# Reshaping a nanobody against the piccolo C2 domain

The starting design is a nanobody that lies across the β-strands of the C2 domain of rat piccolo, touching it with all three CDR loops and part of its framework.

Target sequence: VMGEIKLALKKEMKTDGEQLIVEILQCRNITYKFKSPDHLPDLYVKLYVINISTQKKVIKKKTRVCRHDREPSFNETFRFSLSPAGHSLQILLFSNGGKFMKKTLIGEACIWLDKVDLRKRIVNWH

Starting nanobody: QVQLVESGGALVQPGGSLRLSCAASGFIISLNSMRWYRQAPGKEREWVATILFLSGITAYEDSVKGRFTISRDDARNTVYLQMNSLKPEDTAVYYCAKPEGEFSFLDGDLSWGQGTQVTVSS

Predicted structure:
Amino acid sequence: VMGEIKLALKKEMKTDGEQLIVEILQCRNITYKFKSPDHLPDLYVKLYVINISTQKKVIKKKTRVCRHDREPSFNETFRFSLSPAGHSLQILLFSNGGKFMKKTLIGEACIWLDKVDLRKRIVNWH
Amino acid sequence: QVQLVESGGALVQPGGSLRLSCAASGFIISLNSMRWYRQAPGKEREWVATILFLSGITAYEDSVKGRFTISRDDARNTVYLQMNSLKPEDTAVYYCAKPEGEFSFLDGDLSWGQGTQVTVSS
Repeated sequence: VMGEIKLALKKEMKTDGEQLIVEILQCRNITYKFKSPDHLPDLYVKLYVINISTQKKVIKKKTRVCRHDREPSFNETFRFSLSPAGHSLQILLFSNGGKFMKKTLIGEACIWLDKVDLRKRIVNWH
Repeated sequence: QVQLVESGGALVQPGGSLRLSCAASGFIISLNSMRWYRQAPGKEREWVATILFLSGITAYEDSVKGRFTISRDDARNTVYLQMNSLKPEDTAVYYCAKPEGEFSFLDGDLSWGQGTQVTVSS
């Protein structure tokens, strides 16, 4: 069973240049192969904006932890003062289970910002 | 055909060090995130460490942070796990894995190696 994360991406023109806007909206259908079926995870997302040519992290952000929820609605917006061109967005979903579970990596995604039409707000499940 | 072959597992004393290797074929490791997992007897397979493609950003499970280091050698198409300050609770079969596709969030969407046994005991 596959898990999904819903994202929205957009660029905006500001006085001092372009801004990348990333919304981390929702997860659904998250199934933990290594966890009890009855346990509800504490989930959070880390984001990295990566410069493709240098391969260096430009900025790291993370969402709040949504506790005891397999289908969290984060609805968090992150703004980056950079041109999306030449960058990728790398996303990690973690379970941070407090005293009863070890932190674990649930999944990951990479989005090549040159391959996305950011002239309009794009909302996709990934 | 994708293949992952782990090696370097051994019996070591507590406090010792060991380096595991994962030789990859059928894909280019620099174009894929790579992960290490481990499975102790009678327990579920658990995530240990990840190295992201492109950036090389790493992440670790809390109990190994500061003791284990994931790295890669793109020229040799190989991922490593350097394990220092080993403890008996690190005893497990260690597996490397790669995600299938760009947007996989489930362990069932991973390609796995066959594993290498690490045993930490007096």

Numbering runs sequentially along each chain, without an antibody scheme. The nanobody's CDR1 meets target Glu108 through Ser33 and Arg35. CDR2 covers the surface around target Gln90, Phe105 of CDR3 rests against target Ile5 and Leu93, and the framework leans on the stretch around target Lys102.

Every structure here is computed, and every outcome is a prediction drawn from those models rather than a measurement.

## Isoleucine in place of Phe53

What happens when this CDR2 ring becomes a branched side chain? Predicted binding is essentially unchanged. Like phenylalanine, isoleucine touches target Cys110 and Trp112, and its backbone hydrogen-bonds to target Gln90. One bulky hydrophobic group seems about as suitable as the other, and Phe53 stays.

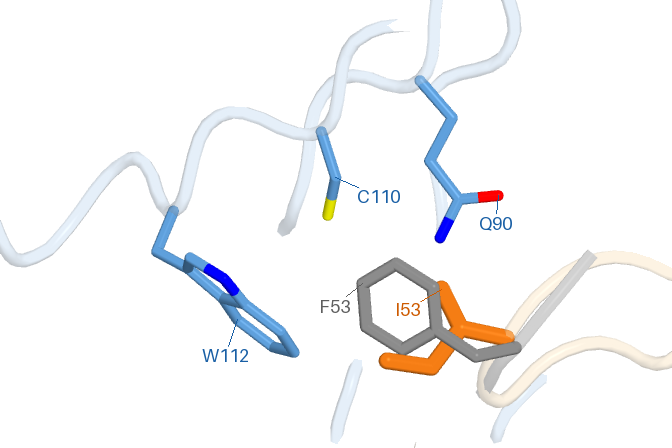
Isoleucine (new, orange) in place of Phe53 (old, gray), with target Gln90, Cys110 and Trp112 in blue. Here and below, any dashes link polar atoms that lie close in one sampled model; the text goes by what most predictions agree on, which may be fewer bonds.

## Serine in place of Phe53

How does a small polar residue fare there? It is predicted to improve binding greatly. Serine gives up the packing against target Cys110 and Trp112, but adds a side-chain hydrogen bond to target Gln90 alongside the backbone one. Relief from bulk may matter as much as the bond. Ser53 enters the working design.

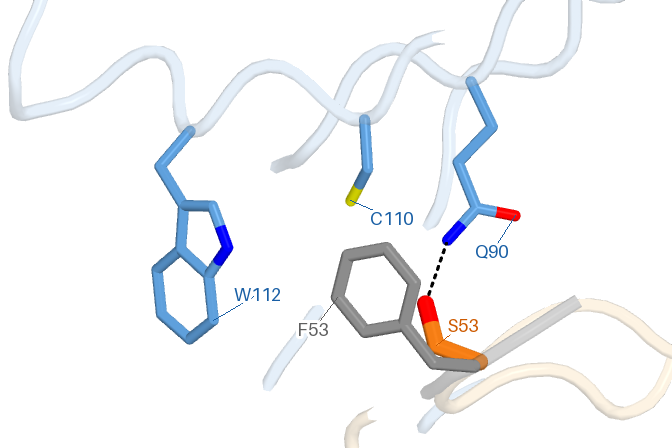
Serine in place of Phe53, beside target Gln90, Cys110 and Trp112.

## Glycine in place of Ala59

Does a single CDR2 methyl group matter? Removing it is predicted to impair binding severely. Ala59 rests against target Phe94, whereas the candidate cannot be placed reliably on the target. Lost packing and a looser backbone are plausible causes, and alanine stays.

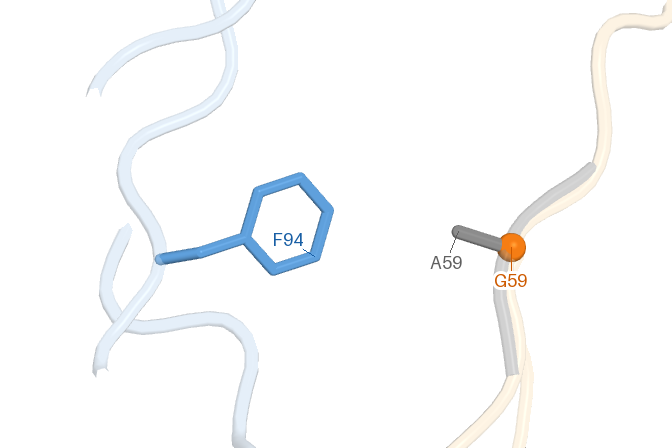
Glycine in place of Ala59, laid onto the earlier pose near target Phe94.

## Arginine in place of Glu102

What does reversing this CDR3 charge do? The change is predicted to impair binding and is dropped. Glu102 only grazes the target strand from Glu108 to Ile111, and arginine remains similarly loose, forming no salt bridge with target Glu108. Such faint contacts do not explain the loss.

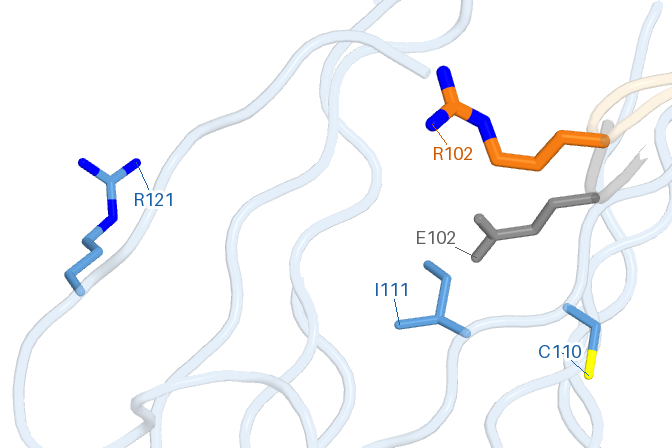
Arginine in place of Glu102, with target Cys110, Ile111 and Arg121.

## Valine in place of Phe103

Can a smaller hydrophobic residue serve at the next position? Valine is predicted to impair binding. Both side chains touch target Ala109, so the contacts offer little explanation, although valine has less surface to bury than a ring. The working design keeps Phe103.

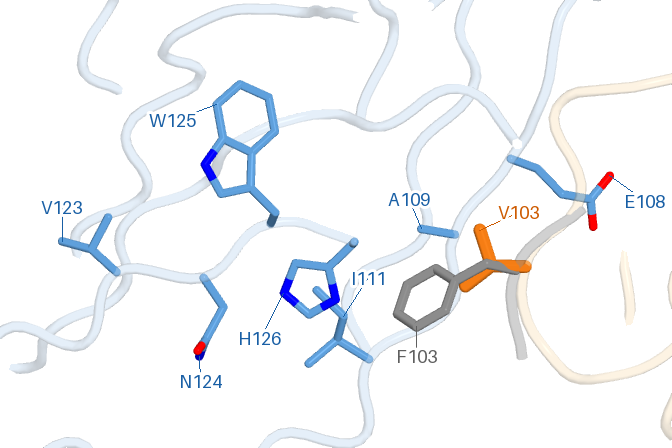
Valine in place of Phe103, near target Glu108, Ala109, Ile111 and His126.

## Valine in place of Leu52

What if this CDR2 side chain is shortened? That is predicted to improve binding, and Val52 is carried forward. Leucine touches target Tyr48, Gln90 and Leu92, while valine keeps only Leu92. Nearby, however, binder Ser55, Ile57 and Ala59 gain packing against target Lys57, Leu92 and Leu105, respectively. The loop may settle more snugly, offsetting a lost framework salt bridge to target Lys102.

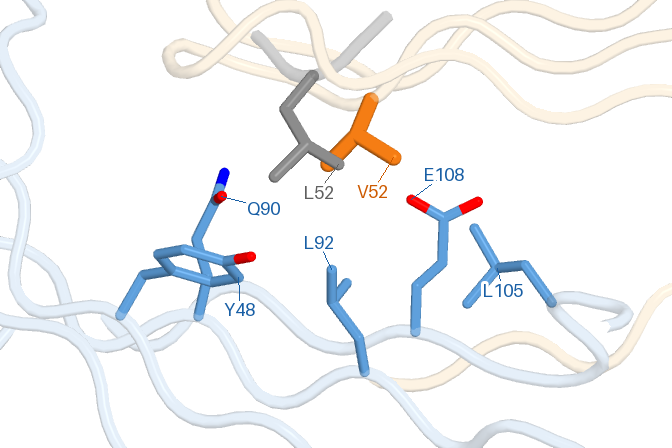
Valine in place of Leu52, with target Tyr48, Gln90, Leu92, Leu105 and Glu108.

## Valine in place of Ala59

How does position 59 respond to a larger residue? Valine is predicted to impair binding sharply. It touches target Leu105 just as alanine now does, but binder Ile57 loses contact with target Leu92. With glycine also disfavored, the site appears to have a narrow size tolerance, and Ala59 remains.

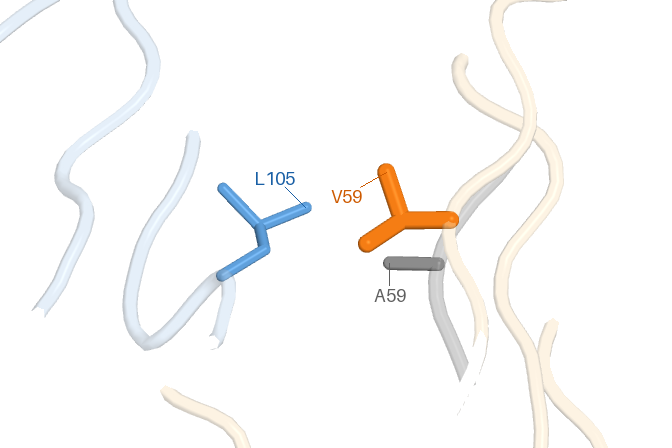
Valine in place of Ala59, beside target Leu105.

## Proline in place of Ser53, glycine in place of Asp107

What comes of stiffening CDR2 while loosening CDR3? The pair is predicted to impair binding greatly, and neither change is kept. Proline touches target Gln90 without serine's hydrogen bonds. Glycine gives up aspartate's contact with target Met2 and only brushes target Val1. The nanobody also shifts, and either change could be responsible.

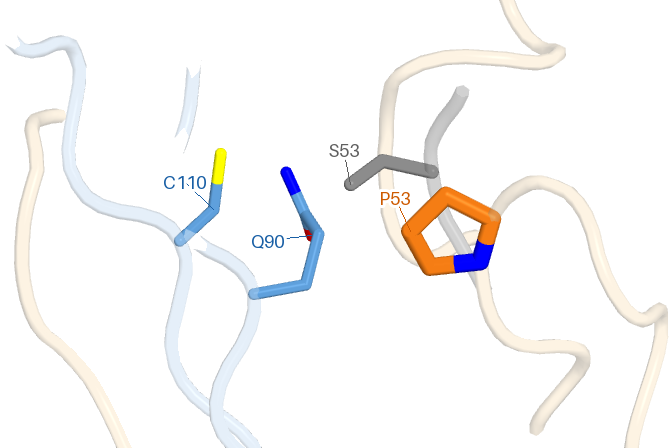
Proline in place of Ser53, with target Gln90 and Cys110.

## Alanine in place of Ser30, methionine in place of Ile57

How do these CDR1 and CDR2 changes work together? They are predicted to impair binding severely, so both are discarded. Alanine cannot make serine's hydrogen bond to target Gln55. Methionine retains isoleucine's contacts with target Tyr48 and Leu92 and adds Lys57, but its flexible chain may be costlier to hold still. The two effects cannot be separated.

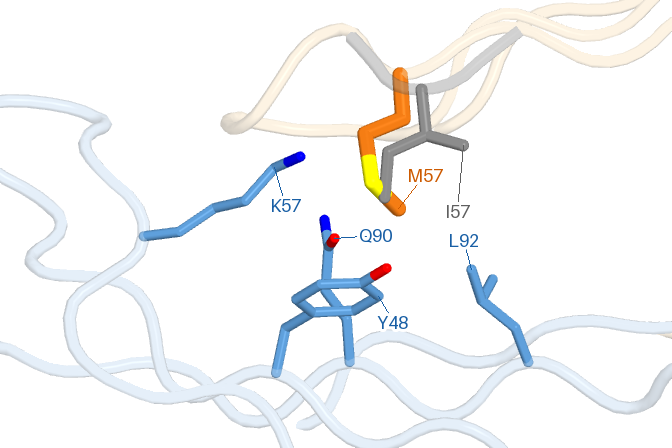
Methionine in place of Ile57, among target Tyr48, Lys57, Gln90 and Leu92.

## Isoleucine in place of Leu106

Does moving a branch point in CDR3 make a difference? It is predicted to impair binding, and leucine stays. The backbone hydrogen bond and packing with target Ile106 survive, and isoleucine also reaches target Leu105. Meanwhile, binder Ser55, Ile57 and Ala59 lose the contacts that arrived with Val52, so a local gain may come at CDR2's expense.

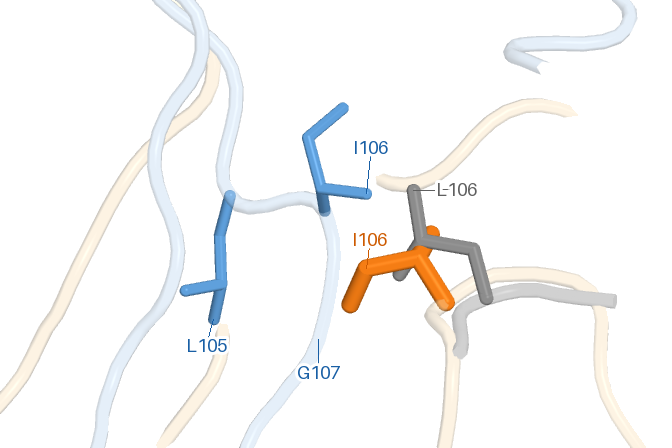
Isoleucine in place of Leu106, against target Leu105, Ile106 and Gly107.

## Lysine in place of Thr50, tryptophan in place of Leu106

What about adding a positive charge and a large ring? This candidate is predicted to impair binding greatly and is set aside. Lysine forms a salt bridge with target Glu108, which threonine hardly reaches. Tryptophan lies against target Gly3 and Glu4, the backbone bond to target Ile106 disappears, and the nanobody shifts. The new bridge apparently cannot offset the rearrangement, though neither change can be blamed alone.

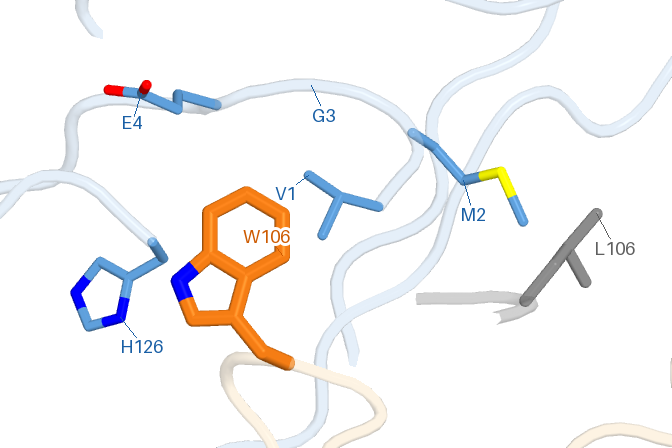
Tryptophan in place of Leu106, with the old binder laid onto the new pose near target Val1 to Glu4 and His126.

## Lysine in place of Arg35

Are the two basic residues interchangeable in CDR1? Lysine is predicted to impair binding drastically. Arg35 forms a salt bridge with target Glu108, while the candidate yields no dependable model of the complex. Arginine's reach and forked hydrogen-bonding group probably matter beyond its charge, and it is retained.

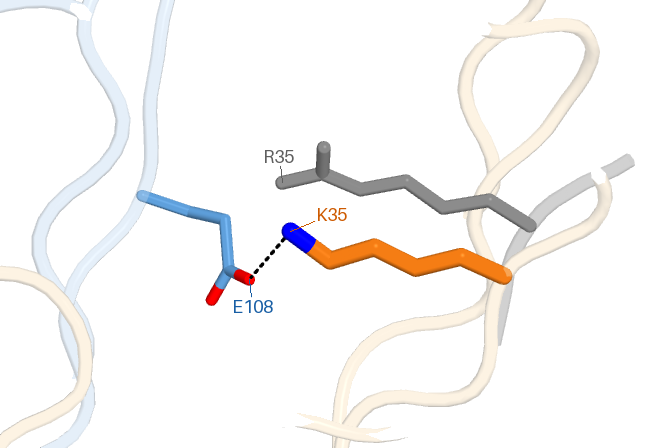
Lysine in place of Arg35, with target Glu108.

## Phenylalanine in place of Leu54

Does an aromatic ring suit this part of CDR2? The change is predicted to impair binding severely. Leu54 fits against target Ile50 and Gln55, but with phenylalanine the nanobody's placement is uncertain. A broad, rigid ring may be the wrong shape for that surface, and leucine remains.

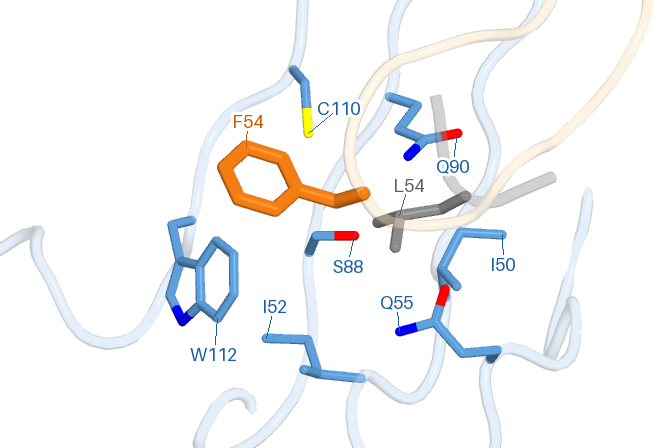
Phenylalanine in place of Leu54, near target Ile50, Ile52, Gln55 and Trp112.

## Glutamine in place of Ser55

What does a longer polar side chain do next door? It is predicted to impair binding greatly, so serine stays. Ser55 touches target Lys57 and hydrogen-bonds to target Gln90. Glutamine may put its amide where it lacks a partner, but without a trustworthy bound structure that is conjecture.

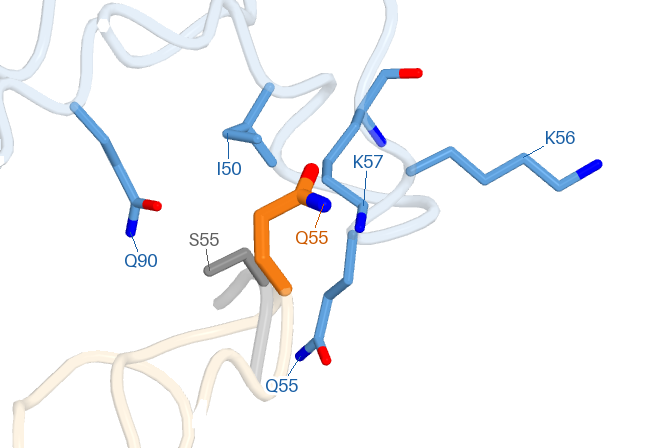
Glutamine in place of Ser55, laid onto the earlier pose near target Ile50, Lys57 and Gln90.

## Glycine in place of Ser53

What if position 53 has no side chain at all? Glycine is predicted to improve binding and joins the working design. It loses serine's hydrogen bonds to target Gln90 and scarcely meets the target. Yet binder Leu31 now reaches target Ile52, and binder Ser33 and Val52 press against target Glu108. Extra room or backbone freedom may let these neighbors fit better.

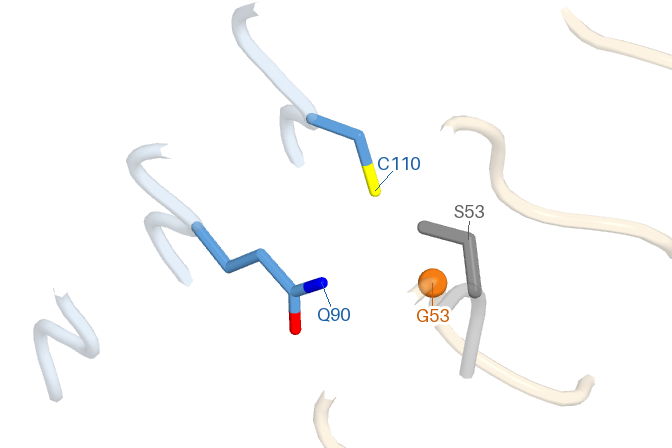
Glycine in place of Ser53, beside target Gln90 and Cys110.

## Leucine in place of Ser55, arginine in place of Glu102

How does the charge reversal fare alongside a hydrophobic change in CDR2? Together they are predicted to improve binding, and both are kept. Leucine gives up serine's hydrogen bonds to target Gln90 but extends its packing from target Tyr48 to Ile50 and Lys57. Arginine lies against target Ile111, Val116 and His126, where glutamate made only glancing contacts.

Arginine alone was unfavorable in an earlier working design, so either leucine drives the gain or arginine benefits from its altered surroundings. No candidate tests leucine alone.

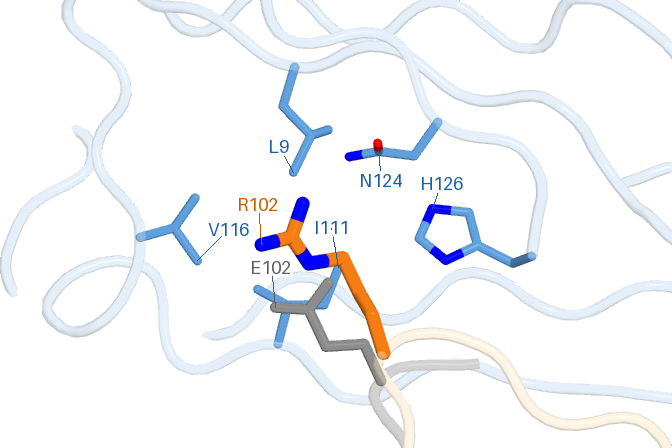
Arginine in place of Glu102, with target Leu9, Ile111, Val116, Asn124 and His126.

## Threonine in place of Phe105

Can a small polar residue stand in for this CDR3 ring? Threonine is predicted to impair binding. Phe105 nestles among the target's first five residues, Ile30 and Leu93, whereas threonine touches only target Gly3. That probably leaves a largely hydrophobic patch uncovered, and phenylalanine stays.

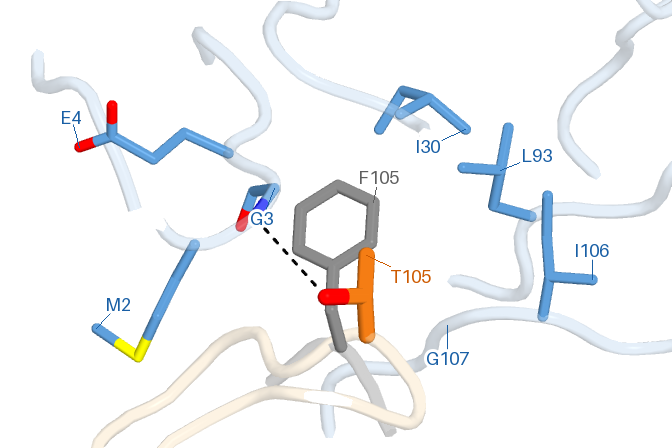
Threonine in place of Phe105, near target Met2, Gly3, Glu4, Ile30 and Leu93.

## Serine in place of Gly53

What happens if serine returns now? It is predicted to impair binding greatly, so Gly53 remains. The hydrogen bonds to target Gln90 come back, but binder Leu31, Ser33 and Val52 lose the packing they gained with glycine. This reversal suggests that the neighbors' fit is worth more than those bonds.

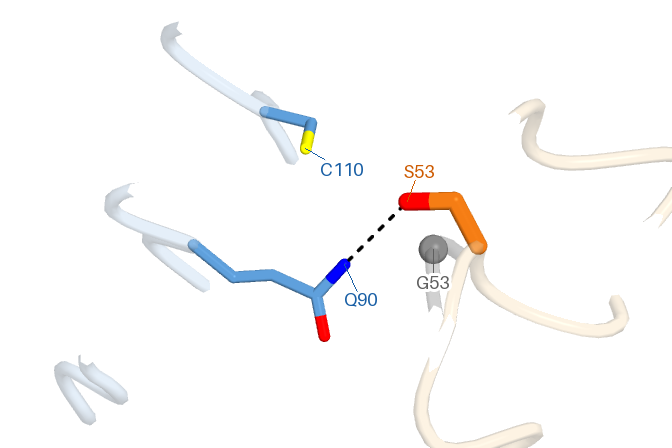
Serine in place of Gly53, with target Gln90 and Cys110.

## The resulting design

The best design overall has valine in place of Leu52, glycine in place of Phe53, leucine in place of Ser55 and arginine in place of Glu102. Together these changes are predicted to improve binding greatly over the start, and the interface is modelled with confidence.

Final nanobody: QVQLVESGGALVQPGGSLRLSCAASGFIISLNSMRWYRQAPGKEREWVATIVGLLGITAYEDSVKGRFTISRDDARNTVYLQMNSLKPEDTAVYYCAKPEGRFSFLDGDLSWGQGTQVTVSS

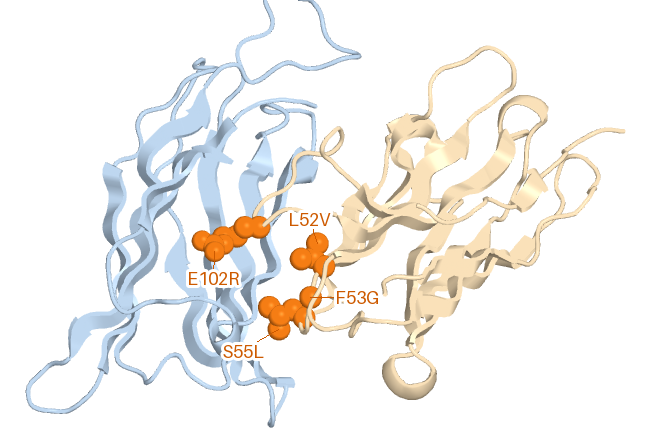
The whole complex, with the target pale blue, the nanobody pale orange and the side chains that differ from the start as orange spheres.

## What this target wants from a binder

The predictions favor a CDR3 that pairs its backbone with the target's: Ser104 with target Glu108, Leu106 with target Ile106, and Asp107 with target Val1. Aromatic rings at binder positions 103 and 105 cover the surface around target Ile5 and Leu93, while Ser33 and Arg35 in CDR1 hold target Glu108.

In CDR2, they favor aliphatic side chains at 54, 55 and 57 over the patch formed by target Tyr48, Ile50 and Leu92, with compact residues nearby: valine at 52, glycine at 53 and alanine at 59. Binder Leu55 and Arg102 are supported only as a pair.

The predictions argue against shrinking the CDR3 rings, adding bulk at 53, putting a ring at 54 or glutamine at 55, and resizing Ala59. They also discourage seemingly mild swaps of Arg35 or Leu106. On this surface, an extra hydrogen bond appears worthwhile only when the surrounding packing survives.